# Nanobody mutations against an SCP2 domain-containing protein

The target was an SCP2 domain-containing protein from Euteleostomi.

Target sequence: MRRSAAGHRRSDSLGAGRDDAVRSQTGGLQSDLVFAEIGRRIRDAGQELVKKVNAVFGWEISRDGRTVREWTMDLKTGGGSLRSGASKADVIFTVSDEDFMEVVKGKLNPQKAFFSGKLKVRGNIMLSQKLEAVLKDYAKL

Starting nanobody, numbered sequentially along the chain: EVQLVESGGGLVQAGGSLRLSCVASGITLEGGVNAWYRQPPGNERDWVATIVFEATAYADSVKGRFTVSRDNAKNTLYLQMNSLEPEDTATYYCWDSGENIWGQGTLVTVSS

This is the structural model for those sequences.
């Protein structure tokens, strides 16, 4: 049995306009572990990723229509880095936690997700072609 | 200046326990991706454990024996190591994804 850390509000208000939920509901996102694995790949092979991607990706992960995580994935500078929070990015992807997991598991094609509105893209939309380089290895390894 | 400093290593008998600490300065660990790695003598650095927000993940070789945690008020990452085995002998490093940096390491030696 898993339970939230001290200081979290009750879990009964999904979709009720509680914008501080981003911090207070943080323990349960499936995508958190995928982003942790991306961070590890950046540690181990970041220069290769930087060479292939050469861009800063922003991520907005939602639950019940509200952004609950923001990530800045710098695959442009040095050996790369990953930090929580929003920063200047070349492209920003917005996707629910559930749909993100479907994409990384290979069950939802990124182009299909974009077409259906499950994946929203702002900024340099051509950088969406680089998503496979970033996400591919986590579903199959 | 951004810095990660590990401590708490030492000599311990098999079956014993140690708690490692990693204090961060110049960056905030809260909300980040932090990990422990270890480098056994004569070998490459291997991943041990990761914490991101409240989620944790562990290498198969340490599951059930090691626990990673973070005290955000102290800006400190911990590794609680129980049921230590001689194969756990290594220099342990902490890592932060936001700056992609390592600490200097702390040596753990597990005897007999």
């Amino acid at each position: 049995m898993r339970r939230s850390a001290a200081g979290h509000r009750r879990s009964d208000s999904l979709g009720a306009g509680r914008d501080d939920a981003v911090r207070s509901q943080t323990g349960g996102l499936q995508s958190d572990l995928v982003f942790a694995e991306i961070g590890r790949r950046i540690r181990d092979a970041g220069q290769e990723l930087v060479k292939k991607v050469n861009a800063v990706f922003g991520w907005e992960i939602s639950r019940d229509g509200r952004t609950v995580r923001e990530w800045t994935m710098d695959l442009k500078t040095g050996g790369g880095s990953l930090r929580s929070g929003a920063s200047k990015a070349d492209v920003i992807f917005t996707v629910s936690d559930e749909d993100f997991m479907e994409v990384v598991k290979g069950k939802l094609n990124p182009q299909k997700a974009f077409f259906s509105g499950k994946l929203k893209v702002r900024g340099n939309i051509m950088l969406s072609q680089k998503l496979e380089a970033v996400l591919k290895d986590y579903a199959k390894l | 200046e951004v810095q990660l400093v590990e401590s708490g290593g030492g000599l311990v008998q098999a079956g014993g326990s140690l708690r490692l600490s990693c204090v961060a300065s110049g960056i905030t660990l809260e909300g980040g991706v932090n990990a422990w790695y270890r480098q056994p003598p004569g070998n490459e650095r291997d991943w041990v454990a990761t914490i991101v927000f409240e989620a944790t993940a562990y290498a198969d070789s340490v599951k059930g024996r090691f626990t990673v945690s973070r005290d955000n008020a102290k800006n400190t990452l911990y590794l609680q190591m129980n049921s230590l085995e001689p194969e756990d002998t290594a220099t342990y490093y902490c890592w932060d994804s936001g700056e992609n940096i390592w600490g200097q390491g702390t040596l753990v030696t597990v005897s007999s």

All structures and binding effects described here were computed, not measured in a laboratory.

## 1. V33I

V33I in CDR1 sent computed binding sharply down. The binder's valine had rested against target A36 and W71, whereas the isoleucine candidate could not be placed reliably. Both side chains are hydrophobic, so the site may simply have lacked room for another carbon.

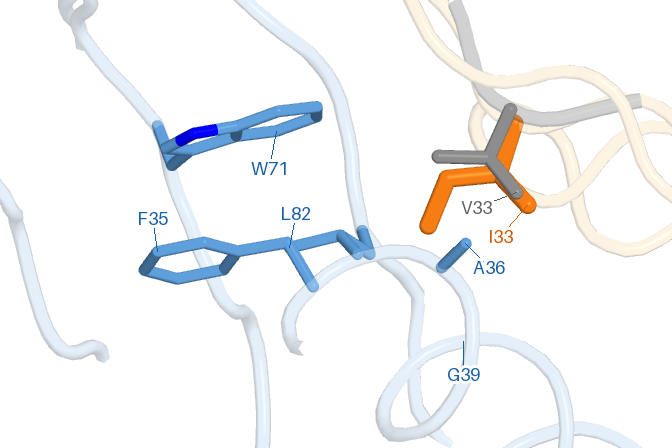
V33I superimposed near target A36 and W71, with the old side chain gray, the new one orange and target residues blue. In every panel, a dashed line is a polar contact in that particular model; the text counts only contacts that most of the models share.

## 2. V33K

With V33K, predicted affinity decreased greatly, and no dependable binding mode emerged. Lysine brought length and charge to the nonpolar spot beside target A36 and W71. Like isoleucine, it may have been too big.

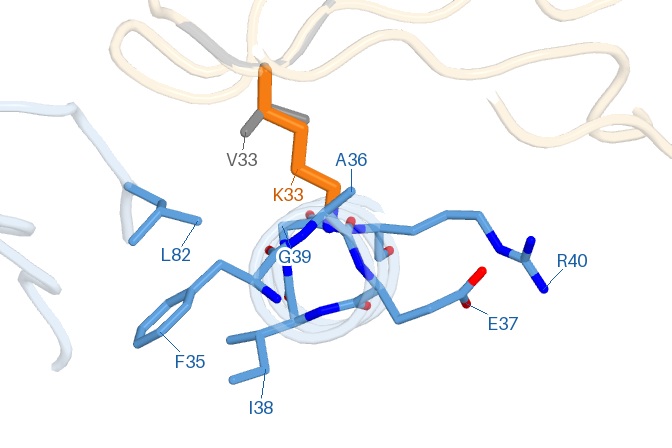
V33K superimposed near target F35, A36 and L82.

## 3. S97G

The CDR3 mutation S97G was expected to hurt badly. Serine had lain against target L82 and hydrogen-bonded to its backbone through both main chain and side chain. Glycine left the complex uncertain, probably because it removed the hydroxyl and loosened the loop.

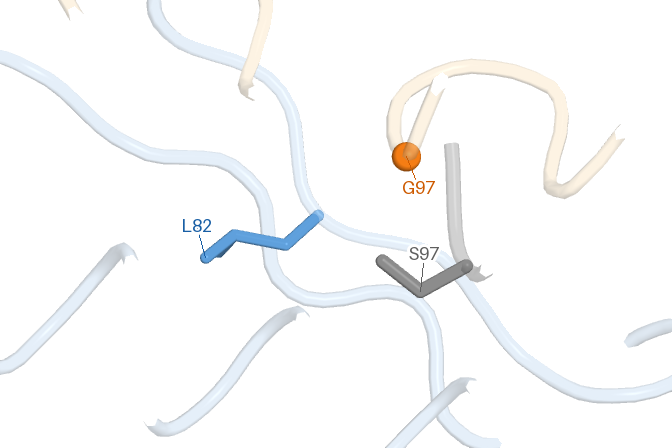
S97G beside target L82.

## 4. F53V

F53V in CDR2 made the modelled interaction much weaker. The phenylalanine ring had packed against target R69, W71 and S84, and valine gave no credible complex. A short, branched side chain presumably could not replace a flat ring next to arginine and tryptophan.

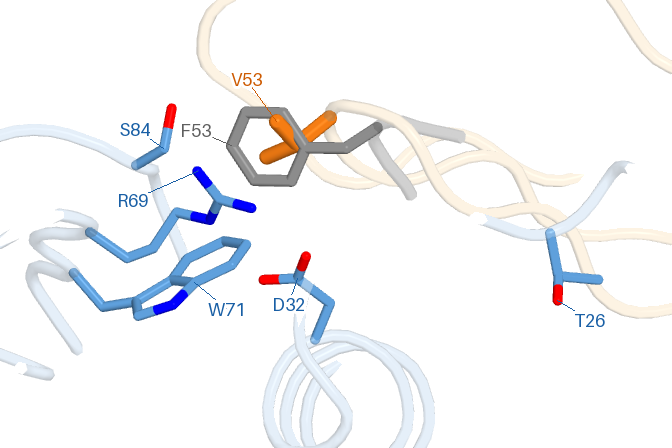
F53V with target R69, W71 and S84.

## 5. F53Y/N100M

Computed binding fell steeply for F53Y/N100M, and the candidate's position on the target became unclear. Tyrosine added a hydroxyl to the ring beside target R69 and W71, while methionine removed the CDR3 amide that had hydrogen-bonded to the backbone of target G80. Either could have been responsible.

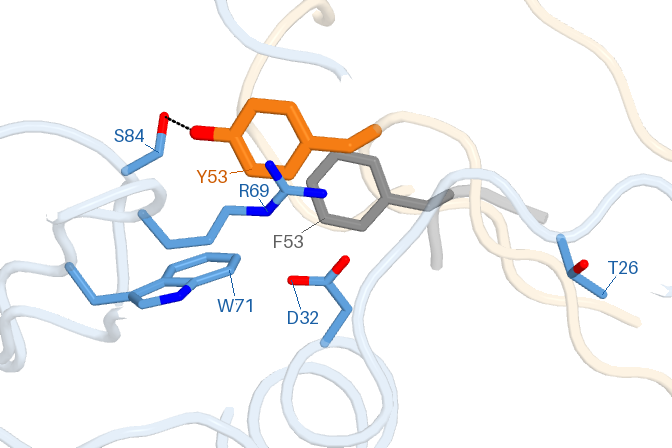
F53Y with target R69, W71 and S84.

## 6. F53R

Predicted affinity decreased with F53R. Arginine still touched target R69, but set positive charge against positive charge and lost the ring's packing on target W71 and S84. The binder shifted, E54 left target G27, and S97 lost its packing and main-chain bond with target L82. Repulsion plausibly added to the cost of losing the ring.

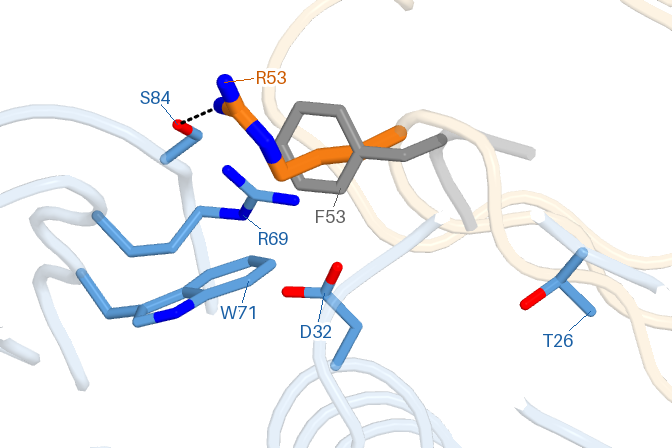
F53R with target R69, W71 and S84.

## 7. T50I/A55V

The CDR2 pair T50I/A55V made the modelled interaction stronger. Threonine had only grazed target A36, but isoleucine packed against it, and valine kept alanine's contact with target L33. Elsewhere, binder Y37 gained a hydrogen bond to target D44, and binder N100 gained one to the backbone of target G79.

Extra hydrophobic bulk probably fitted this helix face better, although neither mutation was tried alone. This candidate replaced the starting design as the reference.

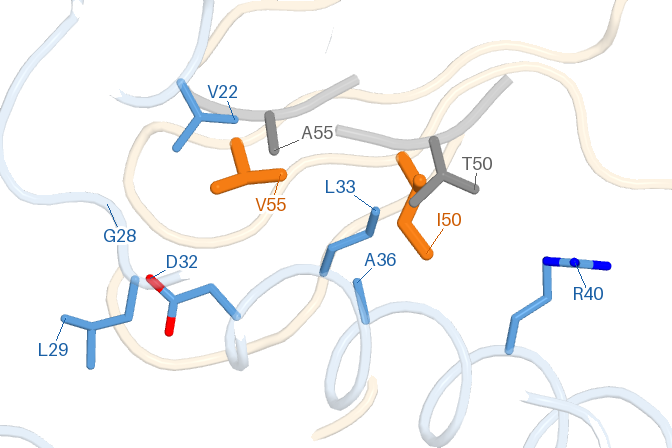
T50I/A55V with target L33, A36 and R40.

## 8. G31P

G31P in CDR1 was expected to hurt severely. Glycine had used its backbone to hydrogen-bond with target S84, and the proline candidate found no convincing placement. Proline lacks a backbone NH and restricts the chain's shape, either of which could have spoiled that pairing.

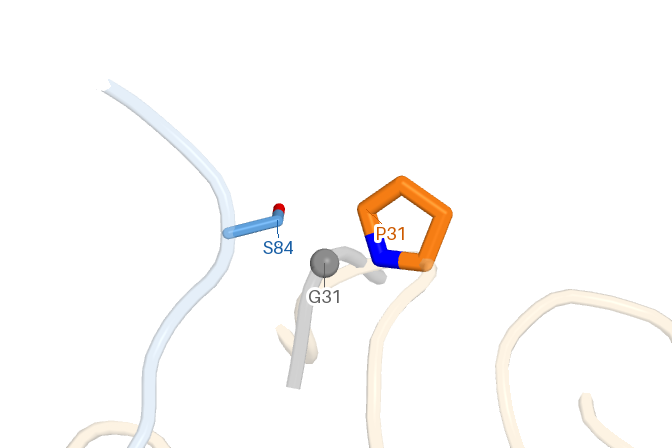
G31P superimposed beside target S84.

## 9. G31S/F53Q

For G31S/F53Q, computed binding went down. Serine preserved the backbone bonds to target S84 and added packing and a hydrogen bond with target R83. Glutamine touched target R69 but gave up W71 and S84. Losing the ring seemed the likelier cause, given the other results at binder position 53, though the pair was not separated.

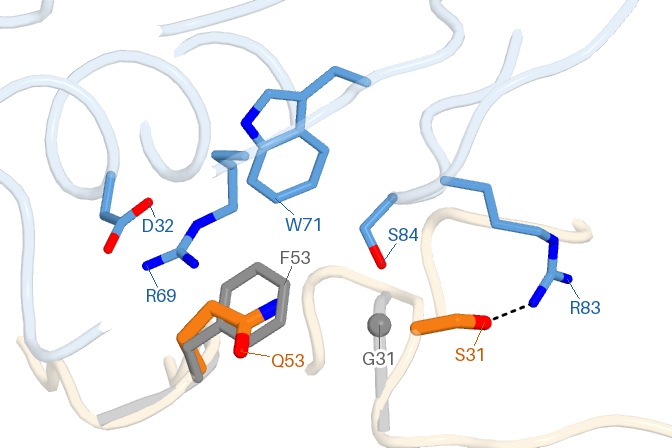
G31S/F53Q with target R69, W71, R83 and S84.

## 10. W95H

W95H in CDR3 greatly decreased predicted affinity. Tryptophan had covered target G39 and R43, while histidine produced no trustworthy arrangement. The smaller ring may have surrendered packing without offering the arginine anything in return.

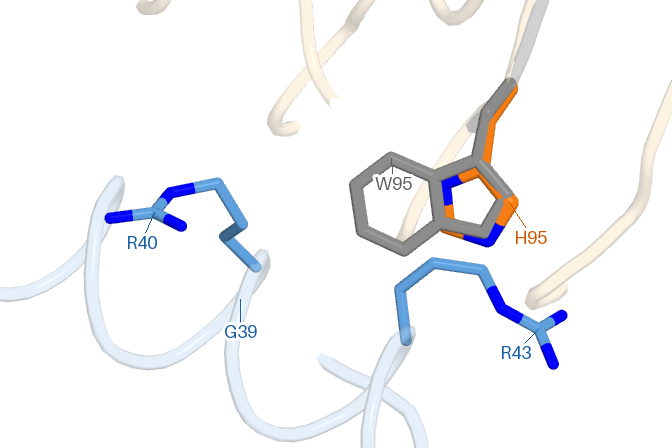
W95H superimposed near target G39, R40 and R43.

## 11. G98R

The modelled interaction became far weaker with G98R. This CDR3 glycine had paired backbone to backbone with target L82, and arginine left the binding mode unresolved. A long side chain may have obstructed that close approach, with nearby target R83 possibly adding repulsion.

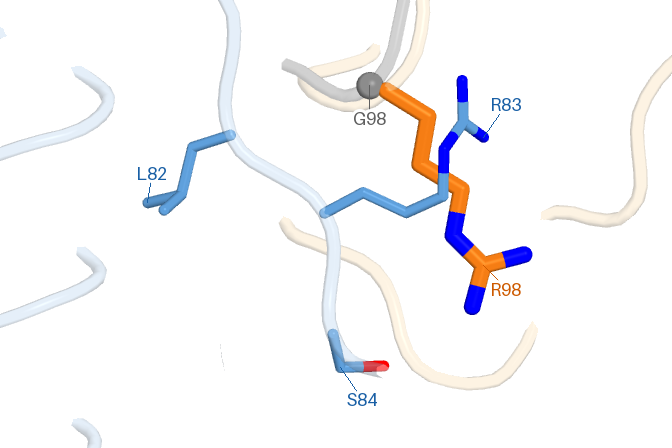
G98R superimposed near target L82, R83 and S84.

## 12. V55I/G98E

V55I/G98E drove computed binding far down and yielded no reliable complex. Isoleucine enlarged the side chain on target L33, and glutamate replaced the glycine paired with target L82. Losses with either charge at binder position 98 suggested a need for glycine, but V55I could also have contributed.

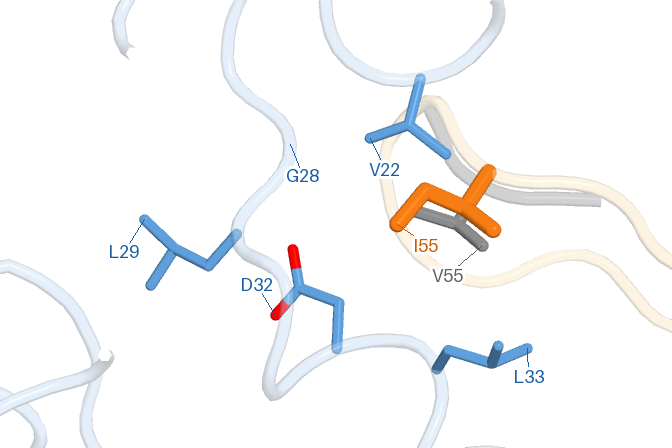
V55I superimposed near target L29, D32 and L33.

## 13. A57L

A57L in CDR2 increased predicted affinity. Alanine had made no consistent contact, whereas leucine reached target L33 and E37 as the binder shifted. It probably extended the hydrophobic patch along the helix, since even glutamate has a nonpolar stem to pack against. The reference now carried T50I/A55V/A57L.

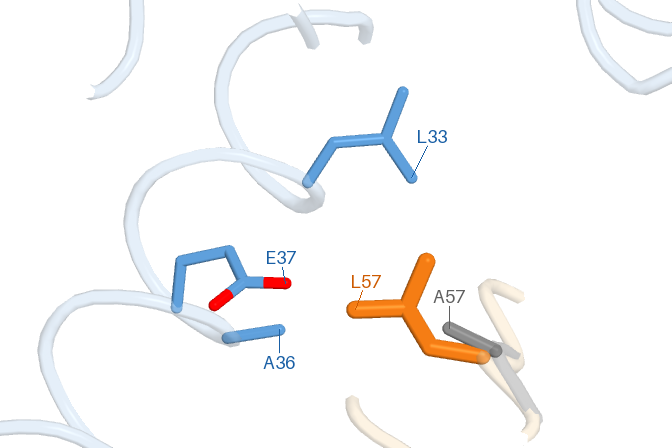
A57L with target L33, A36 and E37, the old binder superimposed on the new pose.

## 14. G32Y/S97T

G32Y/S97T was expected to hurt a great deal. Tyrosine put a large ring where the CDR1 glycine had just brushed target L82 and R83, and threonine added a methyl to the serine bonded to target L82. The complex became uncertain, perhaps through crowding from either mutation.

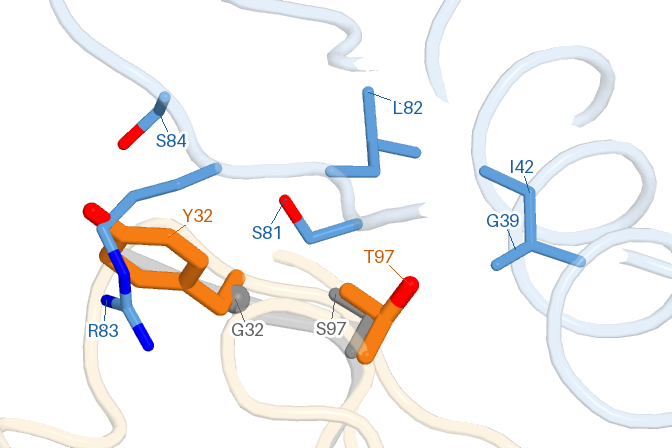
G32Y/S97T superimposed near target S81, L82, R83 and S84.

## 15. W95D

Computed binding stayed about the same with W95D. Aspartate lost the contact with target G39 but still packed on target R43 and formed a salt bridge with it. The binder moved, bringing its V33 onto target L82 and its L57 onto target A36.

However, binder S97 and G98 lost their main-chain pairing with target L82, binder N100 lost its bond to target G79, and binder D46 came near the like-charged target D44. Gains and losses apparently cancelled, and the reference kept W95.

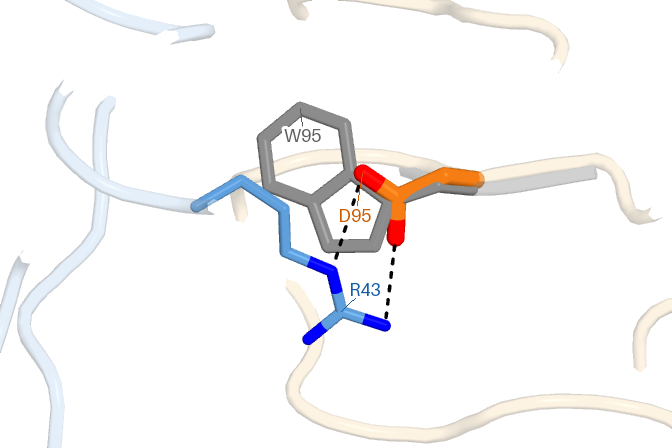
W95D with target R43, the old binder superimposed on the new pose.

## 16. T28I

With T28I in CDR1, the modelled interaction got much weaker. Threonine's backbone had hydrogen-bonded to target R83, but isoleucine made no lasting contact and the binder shifted. That lost bond hardly explained so large a drop, though the loop's shape may have changed.

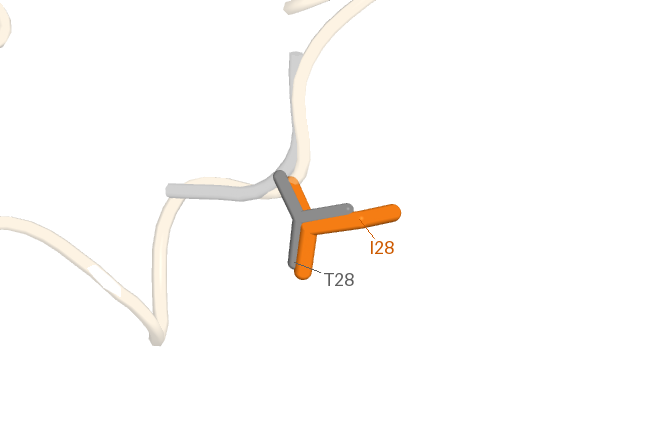
T28I, with no target residue close enough to be drawn.

## 17. G32N

G32N raised predicted affinity greatly. Where the binder's glycine had scarcely reached target L82 and R83, asparagine hydrogen-bonded to the backbone of target S84. In the shifted complex, binder G31 gave up its bonds to S84, and binder F53 traded packing on S84 for target D32. A compact amide seemed well suited to this exposed strand backbone, and the candidate became the reference.

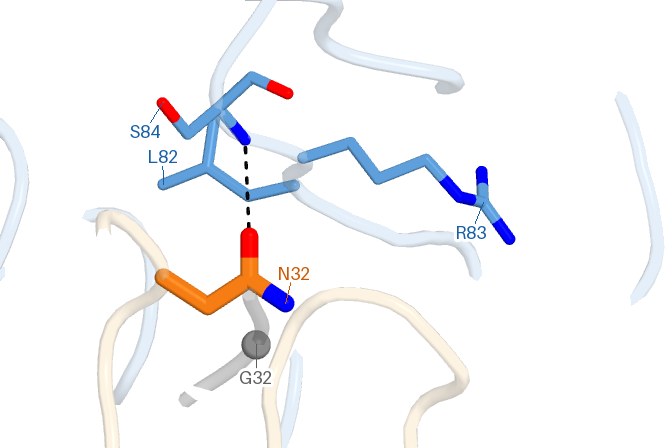
G32N with target L82, R83 and S84.

## What the predictions favored

The best design overall carried G32N/T50I/A55V/A57L. Its computed binding was far above that of the starting nanobody, and its interface was modelled with confidence.

Final sequence: EVQLVESGGGLVQAGGSLRLSCVASGITLEGNVNAWYRQPPGNERDWVAIIVFEVTLYADSVKGRFTVSRDNAKNTLYLQMNSLEPEDTATYYCWDSGENIWGQGTLVTVSS

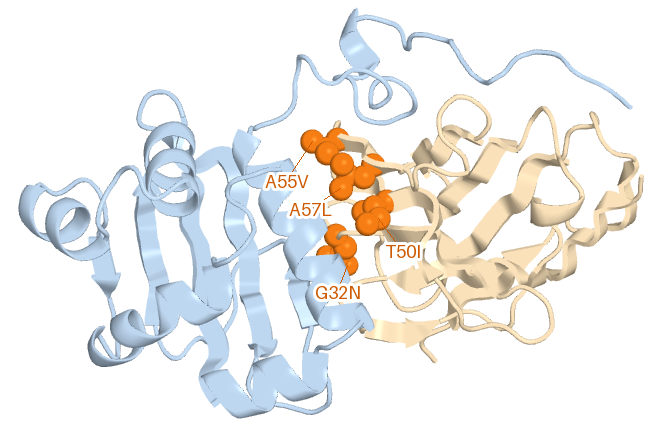
The final complex, with the target pale blue, the binder pale orange and side chains that differ from the start as orange spheres.

Along the target's helix, the predictions favored moderately sized hydrophobic side chains in CDR2. Binder I50 ended up on target R40, V55 on D32 and L33, and L57 on L33 and E37. Binder V33 and V52 covered target A36 and W71, while F53 laid its ring against target D32, R69 and W71.

Farther along, binder W47 packed on target R40, and binder Y37, W95 and W102 surrounded target R43, with Y37 also hydrogen-bonding to target D44. Aspartate was an even trade at binder position 95, but histidine was not.

Along the target's G79 to S84 stretch, the predictions favored small or polar residues that could bond to backbone. Binder N32 engaged target S84, binder S97 and G98 paired with target L82, and binder N100 reached target G79 and G80. Binder E99 added a salt bridge to target R83.

On the binder, the predictions argued against enlarging V33, giving up the ring at 53, placing positive charge beside target R69, or introducing T28I, G31P, S97G or G98R.